Interviewer: The target is a bacterial sulfurtransferase TusA family protein: MSELPDAHVEWDAGRLGCGEVLVMLRSRMRRLAGGQVLKVTVRDLGAPEEMPAWCRMTRRRLLRADHPDYWIEQRQEP

The starting antibody Fv, numbered sequentially along each chain, is: VH: EVQLVESGGGLVQPGGSLRLSCAASGFTISDGVIHWVRQAPGKGLEWVASILPDEDITYYADSVKGRFTISADTSKNTAYLQMNSLRAEDTAVYYCARGGLGRGLGAFDYWGQGTLVTVSS VL: DIQMTQSPSSLSASVGDRVTITCRASQSISNFLAWYQQKPGKAPKLLIYSASSLQSGVPSRFSGSRSGTDFTLTISSLQPEDFATYYCQQSYSVESYTFGQGTKVEIK

Predicted structure:
């Protein structure tokens, strides 16, 4: 049994479509230091597929996906 | 208007090197993904490499790993493909293409005109 | 690597025909599939992204659909400018994008 990840920042994207959320997501994540966690709420039904894909492409760790909530860990700088 | 312009193609002997450039205008390359895709004469499309310039993240096709290096100079809004140890099978038209980090992840929505690389003795 | 198998490899059709091109993925790729059109001597042009979403500026006679790992590009009424080669491309695996081998649509 794992606990829910602690989030350093929470963002409720309201009714924004997933495409709009993904455009904004990079800048939102850049506000975090490496290892910090964003919890984002994305209600668009495309999110269960699109959010993991974005994390794969940008090498961000998706700690938990529990639609409509997603916990994303900011990447460590090289 | 979005434009991508490739340059640097030419004739090279096997074992040689070339550097291709992809000059972008109408968008900032650090906001997205730049890809290289090649097409051998009379053949299909083959993805070669990708870079997310703002993240300093690169991906390479197995056929080019260790020989090709993708890079970007965000101050010049230009991506590069350094091709070393070239082989005859690398002969192709090389396209650069743009991908977004939003809607349509992984689709290549704008392409350049291509630049021909010929590897021959 | 994810293999993308297109069929047919080529077809001949007349203006006004309904044309269907199929692409099969070797594993599930969800909706991460794009379709491209390429004319001789030109770069590819994006038609469809996310399996069924029409790219801006692309005529509505083009449509895409998915059934499991089978994806279909349909041209509802073929026009003279549609004679070209069509490619599918998966983007599920960002470490290894792959294209189908292409389908050449020729005038009958």
């Amino acid at each position: 049994m794992s606990e829910l990840p602690d989030a350093h920042v929470e963002w409720d994207a309201g009714r924004l479509g997933c495409g709009e959320v993904l455009v904004m997501l990079r800048s939102r994540m850049r506000r975090l230091a490496g290892g910090q966690v964003l919890k984002v709420t994305v209600r668009d039904l495309g999110a269960p597929e699109e959010m993991p894909a974005w994390c794969r492409m940008t090498r961000r760790r998706l700690l938990r996906a529990d639609h409509p909530d997603y916990w994303i860990e900011q990447r460590q700088e090289p | 208007e979005v434009q991508l312009v490739e340059s640097g193609g030419g004739l090279v002997q096997p074992g040689g090197s070339l550097r291709l450039s992809c000059a972008a205008s109408g968008f900032t390359i650090s906001d997205g993904v730049i890809h290289w895709v090649r097409q051998a004469p009379g053949k299909g499309l083959e993805w070669v490499a990708s870079i997310l310039p703002d993240e300093d993240i690169t991906y390479y096709a197995d056929s080019v790993k260790g020989r090709f290096t993708i890079s970007a100079d965000t101050s010049k809004n230009t991506a590069y493909l350094q091709m070393n140890s070239l082989r005859a099978e690398d002969t192709a038209v090389y396209y650069c293409a743009r991908g977004g980090l939003g809607r349509g992840l992984g689709a290549f929505d704008y392409w350049g005109q291509g630049t021909l690389v010929t590897v021959s003795s | 690597d994810i293999q993308m198998t297109q069929s047919p490899s080529s077809l001949s059709a007349s203006v006004g025909d309904r044309v269907t091109i199929t692409c099969r993925a070797s594993q599930s790729i969800s909706n991460f599939l794009a379709w491209y059109q390429q004319k001789p001597g030109k770069a590819p042009k994006l038609l469809i992204y996310s399996a069924s979403s029409l790219q801006s500026g692309v005529p509505s006679r083009f449509s895409g659909s998915r059934s499991g790992t089978d994806f279909t590009l349909t041209i509802s009424s073929l026009q003279p400018e549609d004679f070209a080669t069509y490619y599918c491309q998966q983007s599920y695996s960002v470490e290894s994008y792959t294209f189908g081998q292409g389908t050449k649509v020729e005038i009958k």

Designer: All structures and binding effects here are computed, and none has been tested experimentally.

Interviewer: The first trial is heavy-chain L52W+D54G + light-chain S30R. L52 rests against target M57 and T58, D54 forms salt bridges with target R26 and R30, and S30 hydrogen-bonds to target E49. What's the predicted verdict?

Designer: Unfavourable, with far weaker binding and no reliable placement on the target. Losing the acid beside those arginines may hurt, though the swaps can't be judged separately.

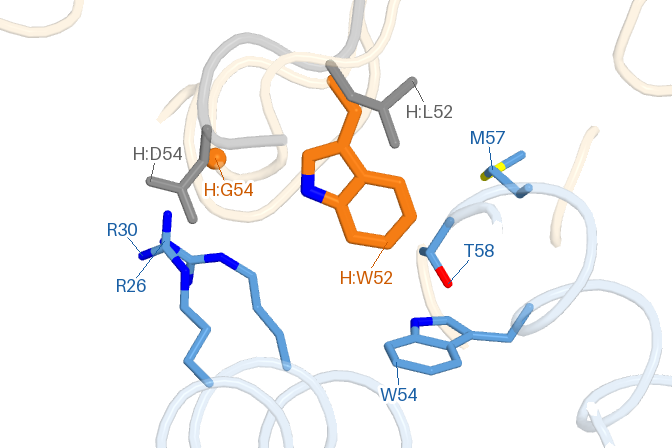
Heavy-chain L52W+D54G near target R26, R30, M57 and T58, with old side chains gray, new ones orange and target residues blue. Dashes in these pictures mark polar contacts in a single prediction; only those that persist from model to model count as bonds in the text.

Interviewer: Next is heavy-chain I57W + light-chain V94W. I57 lies against target T58, R59 and R75, and V94 against target M57. How's modelled binding affected?

Designer: Very negatively. The complex becomes uncertain, perhaps because tryptophan is too bulky at one or both sites.

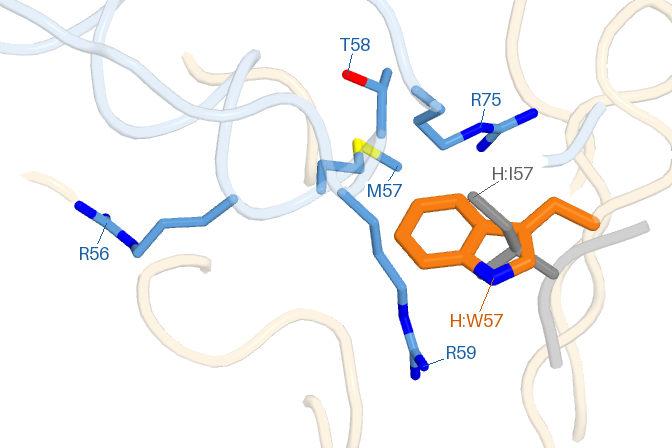
Heavy-chain I57W with target T58, R59 and R75.

Interviewer: Take light-chain S30R alone, replacing the serine that hydrogen-bonds to target E49. Is it predicted to outperform the parent sequence?

Designer: No, it underperforms. The arginine forms a salt bridge with E49, and heavy-chain D54 and E55 gain contacts with target R30, so the contacts don't explain the loss.

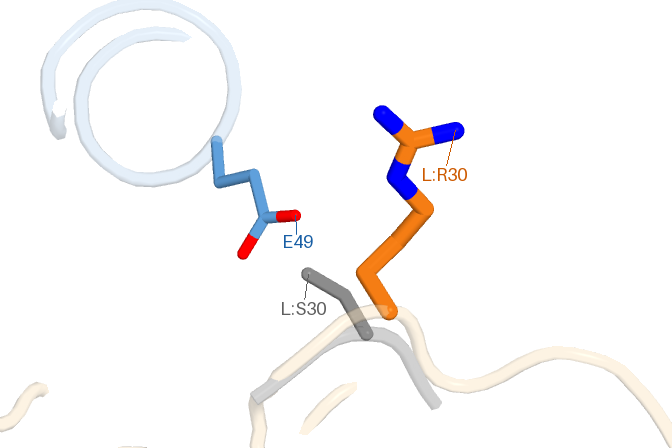
Light-chain S30R with target E49.

Interviewer: In heavy-chain D54E+E55G+G102D, D54 starts out paired with target R26 and R30, and E55 with target R60 and R75. G102 grazes target G19, L22 and V23. Is the result expected to be stickier?

Designer: No, much less sticky, with no dependable pose. Lengthening one acid and removing its neighbour could disrupt the pairing with the arginines, while D102 puts charge by a nonpolar patch.

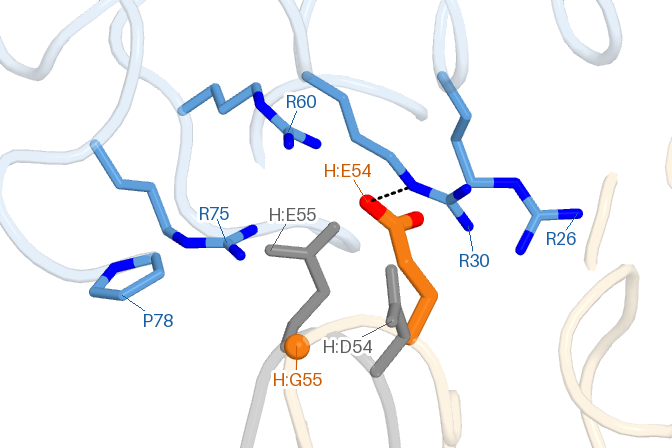
Heavy-chain D54E+E55G with target R26, R30, R60 and R75.

Interviewer: Compare heavy-chain D31N+L105A + light-chain S30R with the parent sequence, where D31 pairs with target R26, L105 nestles against target A53, W54 and M57, and S30 bonds to target E49. Which is predicted to bind more tightly?

Designer: The parent, by far. The variant's position is unresolved. It gives up a charge and nonpolar bulk, and includes a swap already unfavourable alone, so any could contribute.

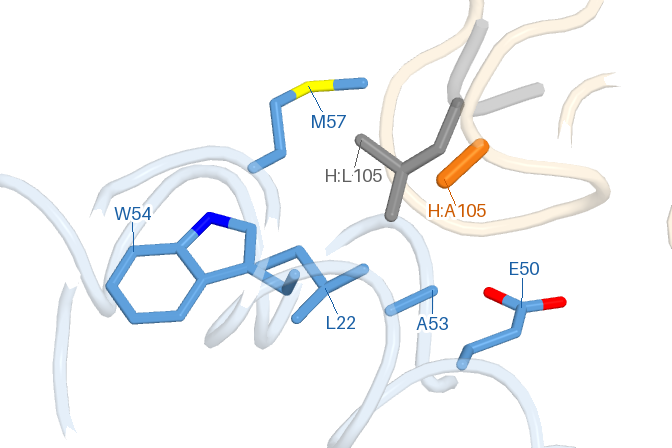
Heavy-chain L105A with target A53, W54 and M57.

Interviewer: Consider heavy-chain G102P + light-chain N31S+F32W. G102 skims target G19, L22 and V23, N31 hydrogen-bonds to target E49, and F32 covers target E49 and A53. Would ordering it give me a better binder?

Designer: No, a far worse one, by prediction. P102 meets G19, S31 keeps the hydrogen bond, W32 also reaches target E50, and heavy-chain R103 pairs with target D44. But heavy-chain D54 loses its close fit with target R26, as does heavy-chain L101 with target M57, suggesting the loops sit differently.

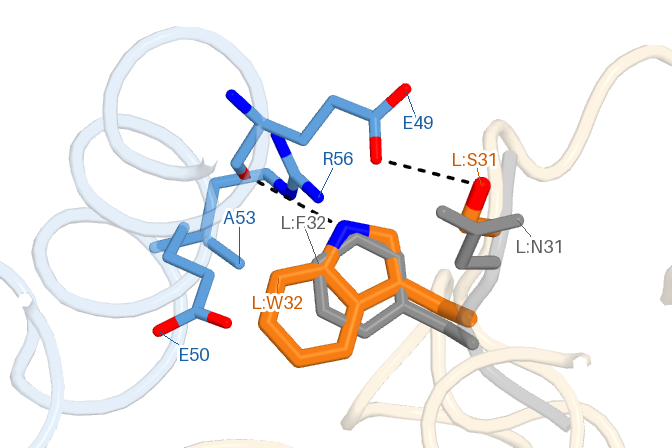
Light-chain F32W+N31S with target E49, E50 and A53.

Interviewer: Heavy-chain G102I + light-chain Y92E replaces that same glycine and a tyrosine lying against target R56. What's the computed verdict?

Designer: Unfavourable, with weaker binding. E92 forms a salt bridge with R56, while I102 only brushes target G19. Heavy-chain G32 and L52 gain contacts with target R26, but the same D54 and L101 contacts disappear. The new charge pair may not repay that rearrangement.

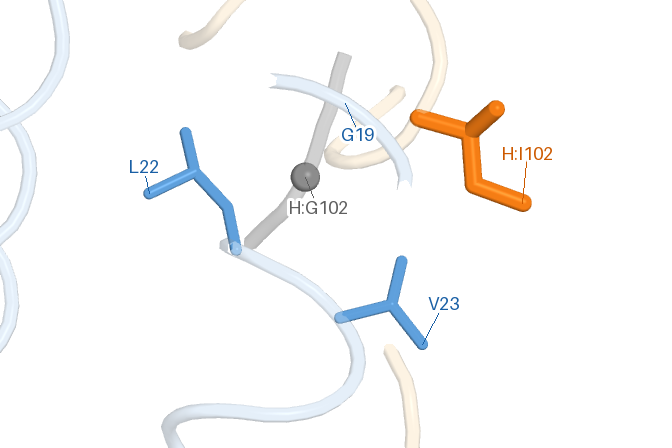
Heavy-chain G102I with target G19, L22 and V23.

Interviewer: Now heavy-chain I57V+L101R + light-chain S30R. I57 touches target T58, R59 and R75, L101 touches target R26 and M57, and S30 bonds to target E49. How's predicted binding affected?

Designer: Negatively, by a wide margin, and no clear arrangement emerges. An arginine at 101 might repel R26, but it isn't tested alone.

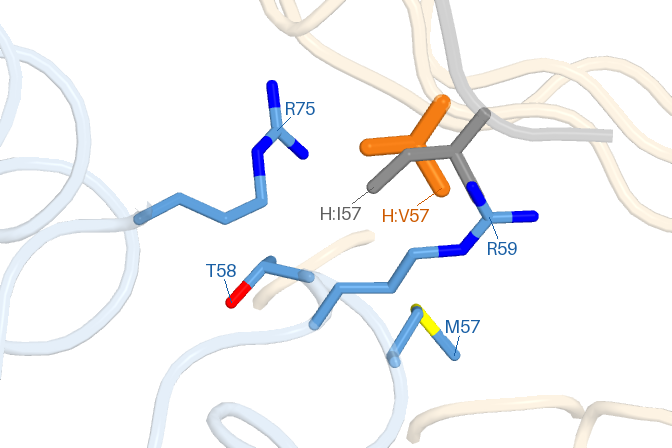
Heavy-chain I57V with target T58, R59 and R75.

Interviewer: What about heavy-chain S30F+I57E+L105M? S30 has a backbone hydrogen bond with target R26, I57 sits by target T58, R59 and R75, and L105 by target A53, W54 and M57. Does it outperform the parent sequence in the model?

Designer: No, it badly underperforms, without a trustworthy pose. Glutamate might seem suited to those arginines, but the shapes of isoleucine and leucine may matter more.

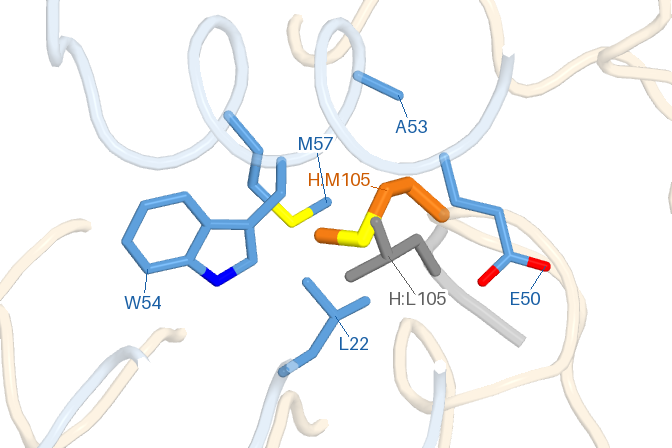
Heavy-chain L105M with target A53, W54 and M57.

Interviewer: Heavy-chain S30E changes just that serine bonded to target R26. Is it predicted to be stickier?

Designer: No, about equally sticky, so the serine stays. The backbone hydrogen bond persists and no salt bridge forms, which probably explains the indifference.

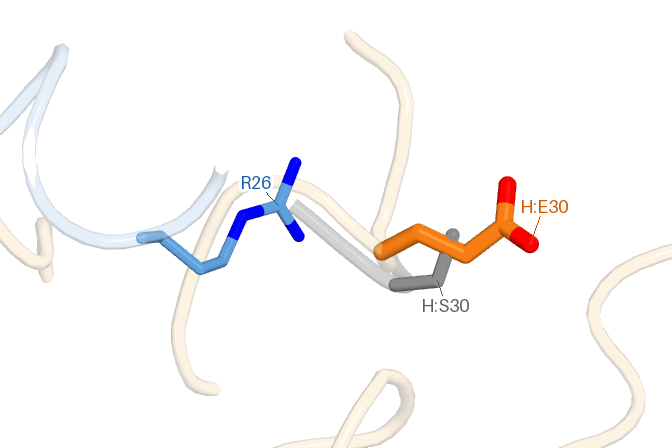
Heavy-chain S30E with target R26.

Interviewer: Compare heavy-chain L105P + light-chain Y92R with the parent sequence, whose leucine meets target A53, W54 and M57 and whose tyrosine meets target R56. Which should bind more tightly, as modelled?

Designer: The parent, by a long way. The variant can't be placed with confidence. Proline could distort CDR-H3, and arginine could repel R56.

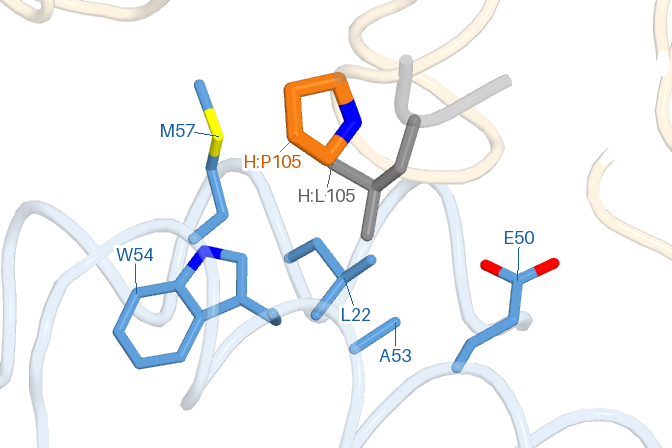
Heavy-chain L105P with target A53, W54 and M57.

Interviewer: In heavy-chain I57L+G106D, the isoleucine leans on target T58, R59 and R75, and the glycine just reaches target M57. Would ordering it get me a better predicted binder?

Designer: No, a much worse one, with uncertain geometry. Leucine branches differently, and aspartate adds bulk and charge near a methionine. Either might spoil the fit.

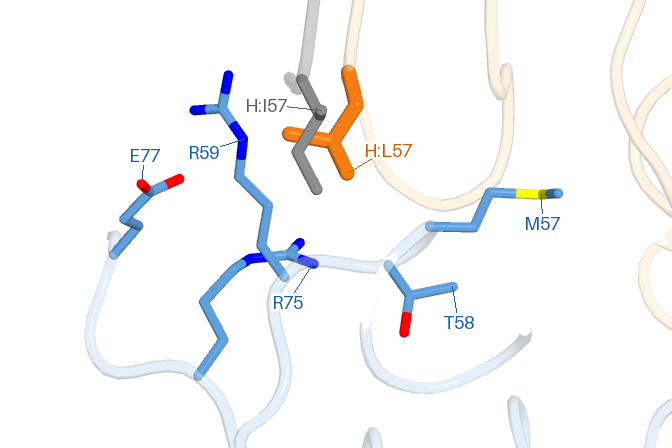
Heavy-chain I57L with target T58, R59 and R75.

Interviewer: Next, heavy-chain G102S + light-chain N31S. The glycine lightly touches target G19, L22 and V23, and the asparagine bonds to target E49. What's the predicted verdict?

Designer: Favourable: binding improves, and this becomes the parent sequence. S102 keeps those light contacts and adds target E50, while S31 still bonds to E49. Light-chain S30 trades its hydrogen bond for close contact with E49, light-chain framework R66 gains a salt bridge to it, and light-chain Y92 adds a backbone hydrogen bond with target R56. Small serines may let the loops settle, though neither earns sole credit.

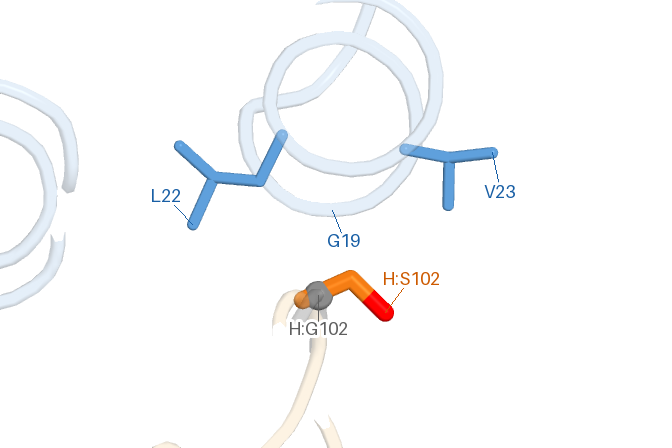
Heavy-chain G102S with target G19, L22 and V23.

Interviewer: On that parent, take heavy-chain V33M+I57M+L101F. V33 grazes target M57, L101 presses on it, and I57 lies along target T58, R59 and R75. How's computed binding affected?

Designer: Very negatively, leaving no credible pose. Larger side chains may crowd the area around M57.

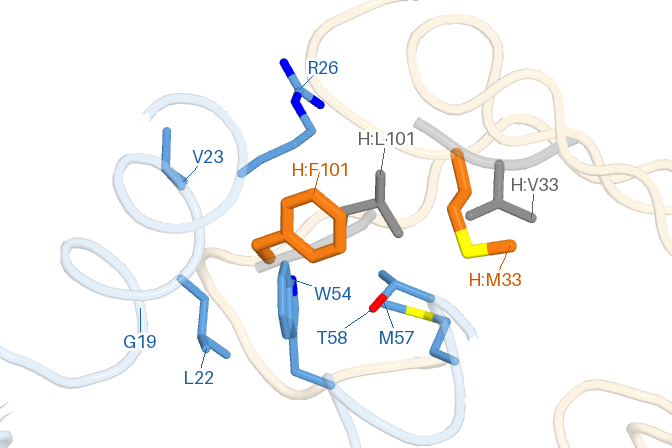
Heavy-chain L101F+V33M with target R26, W54 and M57.

Interviewer: Then heavy-chain L105V + light-chain Y92L. L105 now contacts target L22, A53, W54 and M57, and Y92 rests on and bonds to target R56. Is this expected to outperform the parent sequence?

Designer: No, it falls far short. Valine loses L22 and W54, and L92 scarcely reaches R56. Light-chain R66 loses its bridge to target E49, although light-chain S30 regains its hydrogen bond. The smaller side chains probably leave gaps.

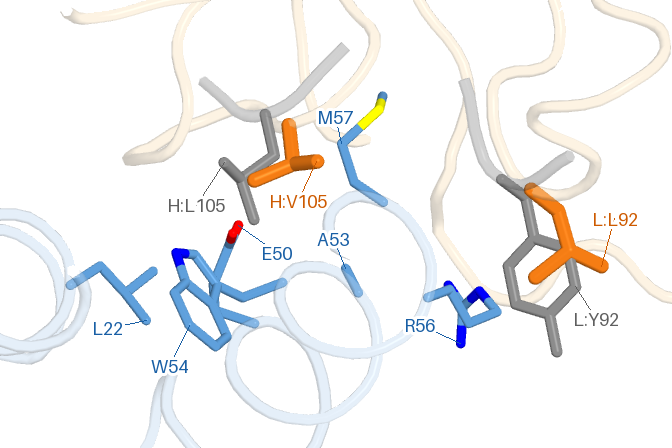
Heavy-chain L105V + light-chain Y92L with target L22, W54, R56 and M57.

Interviewer: Light-chain S30R comes up on this parent, where the serine sits against target E49. Does the model make it stickier?

Designer: No, far less sticky, despite again forming a salt bridge with E49. The contacts don't account for it, though the arginine might compete with light-chain R66.

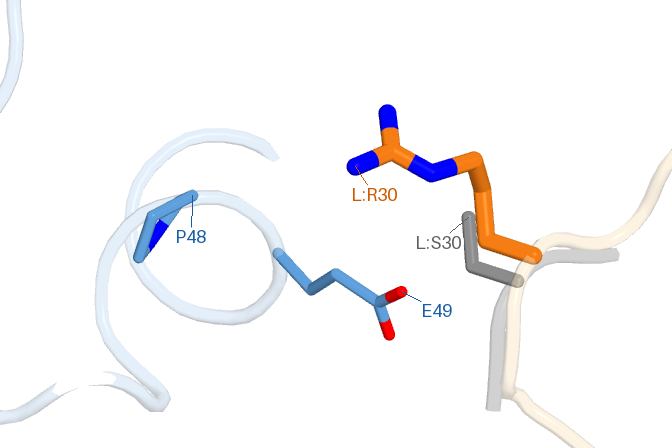
Light-chain S30R with target P48 and E49.

Interviewer: Compare light-chain S30D, replacing that same serine beside target E49, with the parent sequence. Which is predicted to bind more tightly?

Designer: The S30D variant, which becomes the parent. Aspartate stays against E49 despite their like charges, so the contacts don't explain the gain. With arginine unfavourable on both parents, this site may prefer something short and not positive.

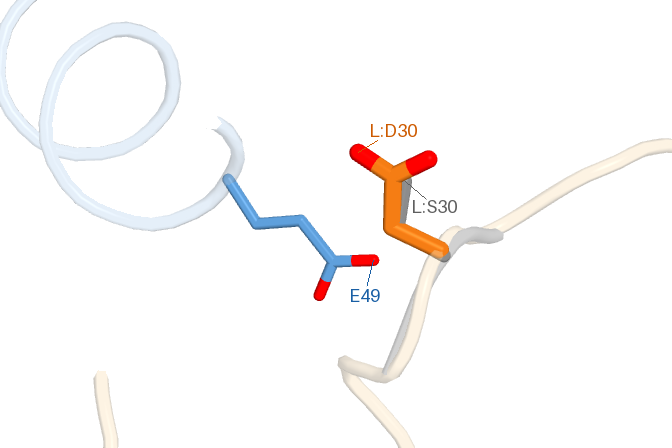
Light-chain S30D with target E49.

Interviewer: In light-chain S91G+V94P+E95D, V94 touches target M57, while S91 and E95 have no lasting target contact. Would ordering it give me a better binder?

Designer: Yes, a better predicted binder, and the swaps are kept. P94 touches target R56 as well as M57, G91 and D95 make no steady contact, and heavy-chain Y59 loses a hydrogen bond to target R59. The swaps may together shape CDR-L3 for a closer fit.

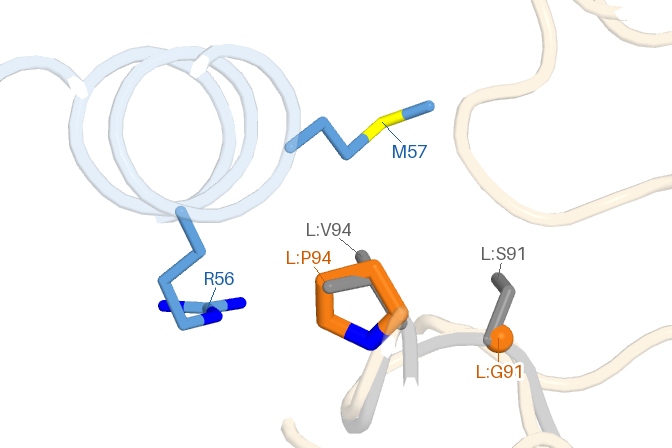
Light-chain V94P+S91G with target R56 and M57.

Interviewer: Which design is best overall?

Designer: That one, carrying heavy-chain G102S + light-chain S30D+N31S+S91G+V94P+E95D. It is predicted to bind far better than the start, with a confidently modelled interface.

Its sequence is: VH: EVQLVESGGGLVQPGGSLRLSCAASGFTISDGVIHWVRQAPGKGLEWVASILPDEDITYYADSVKGRFTISADTSKNTAYLQMNSLRAEDTAVYYCARGGLSRGLGAFDYWGQGTLVTVSS VL: DIQMTQSPSSLSASVGDRVTITCRASQSIDSFLAWYQQKPGKAPKLLIYSASSLQSGVPSRFSGSRSGTDFTLTISSLQPEDFATYYCQQGYSPDSYTFGQGTKVEIK

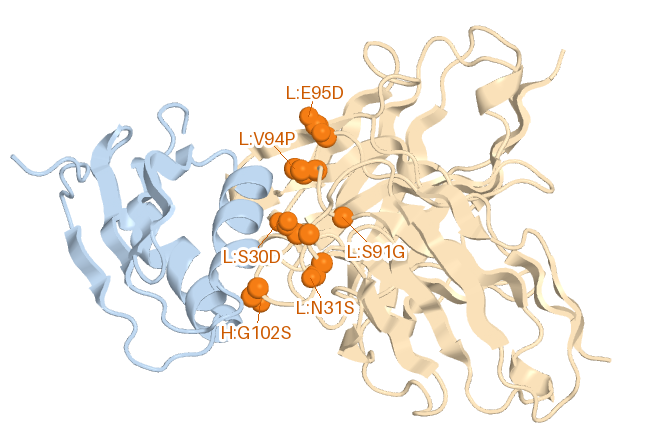
The final complex, with target pale blue, binder pale orange and side chains that differ from the start as orange spheres.

Interviewer: What does this target want from a binder?

Designer: The predictions favor acids at heavy-chain 31, 54 and 55, facing target R26, R30, R60 and R75. They favor leucine at heavy-chain 105 against the helical patch of target L22, A53, W54 and M57, with a small serine at 102 alongside. Heavy-chain I57 and Y59 cover the target stretch around R59, and light-chain Y92 and P94 cover target R56 and M57. Around target E49, they favor short light-chain D30 and S31, aromatic F32 and framework R66.

They disfavor arginine at light-chain 30 most clearly. Every variant changing heavy-chain D54, I57, L101 or L105, or light-chain Y92, also fares worse, though always with other swaps present. Avoid adding bulk around target M57 or assuming that an extra salt bridge improves predicted binding.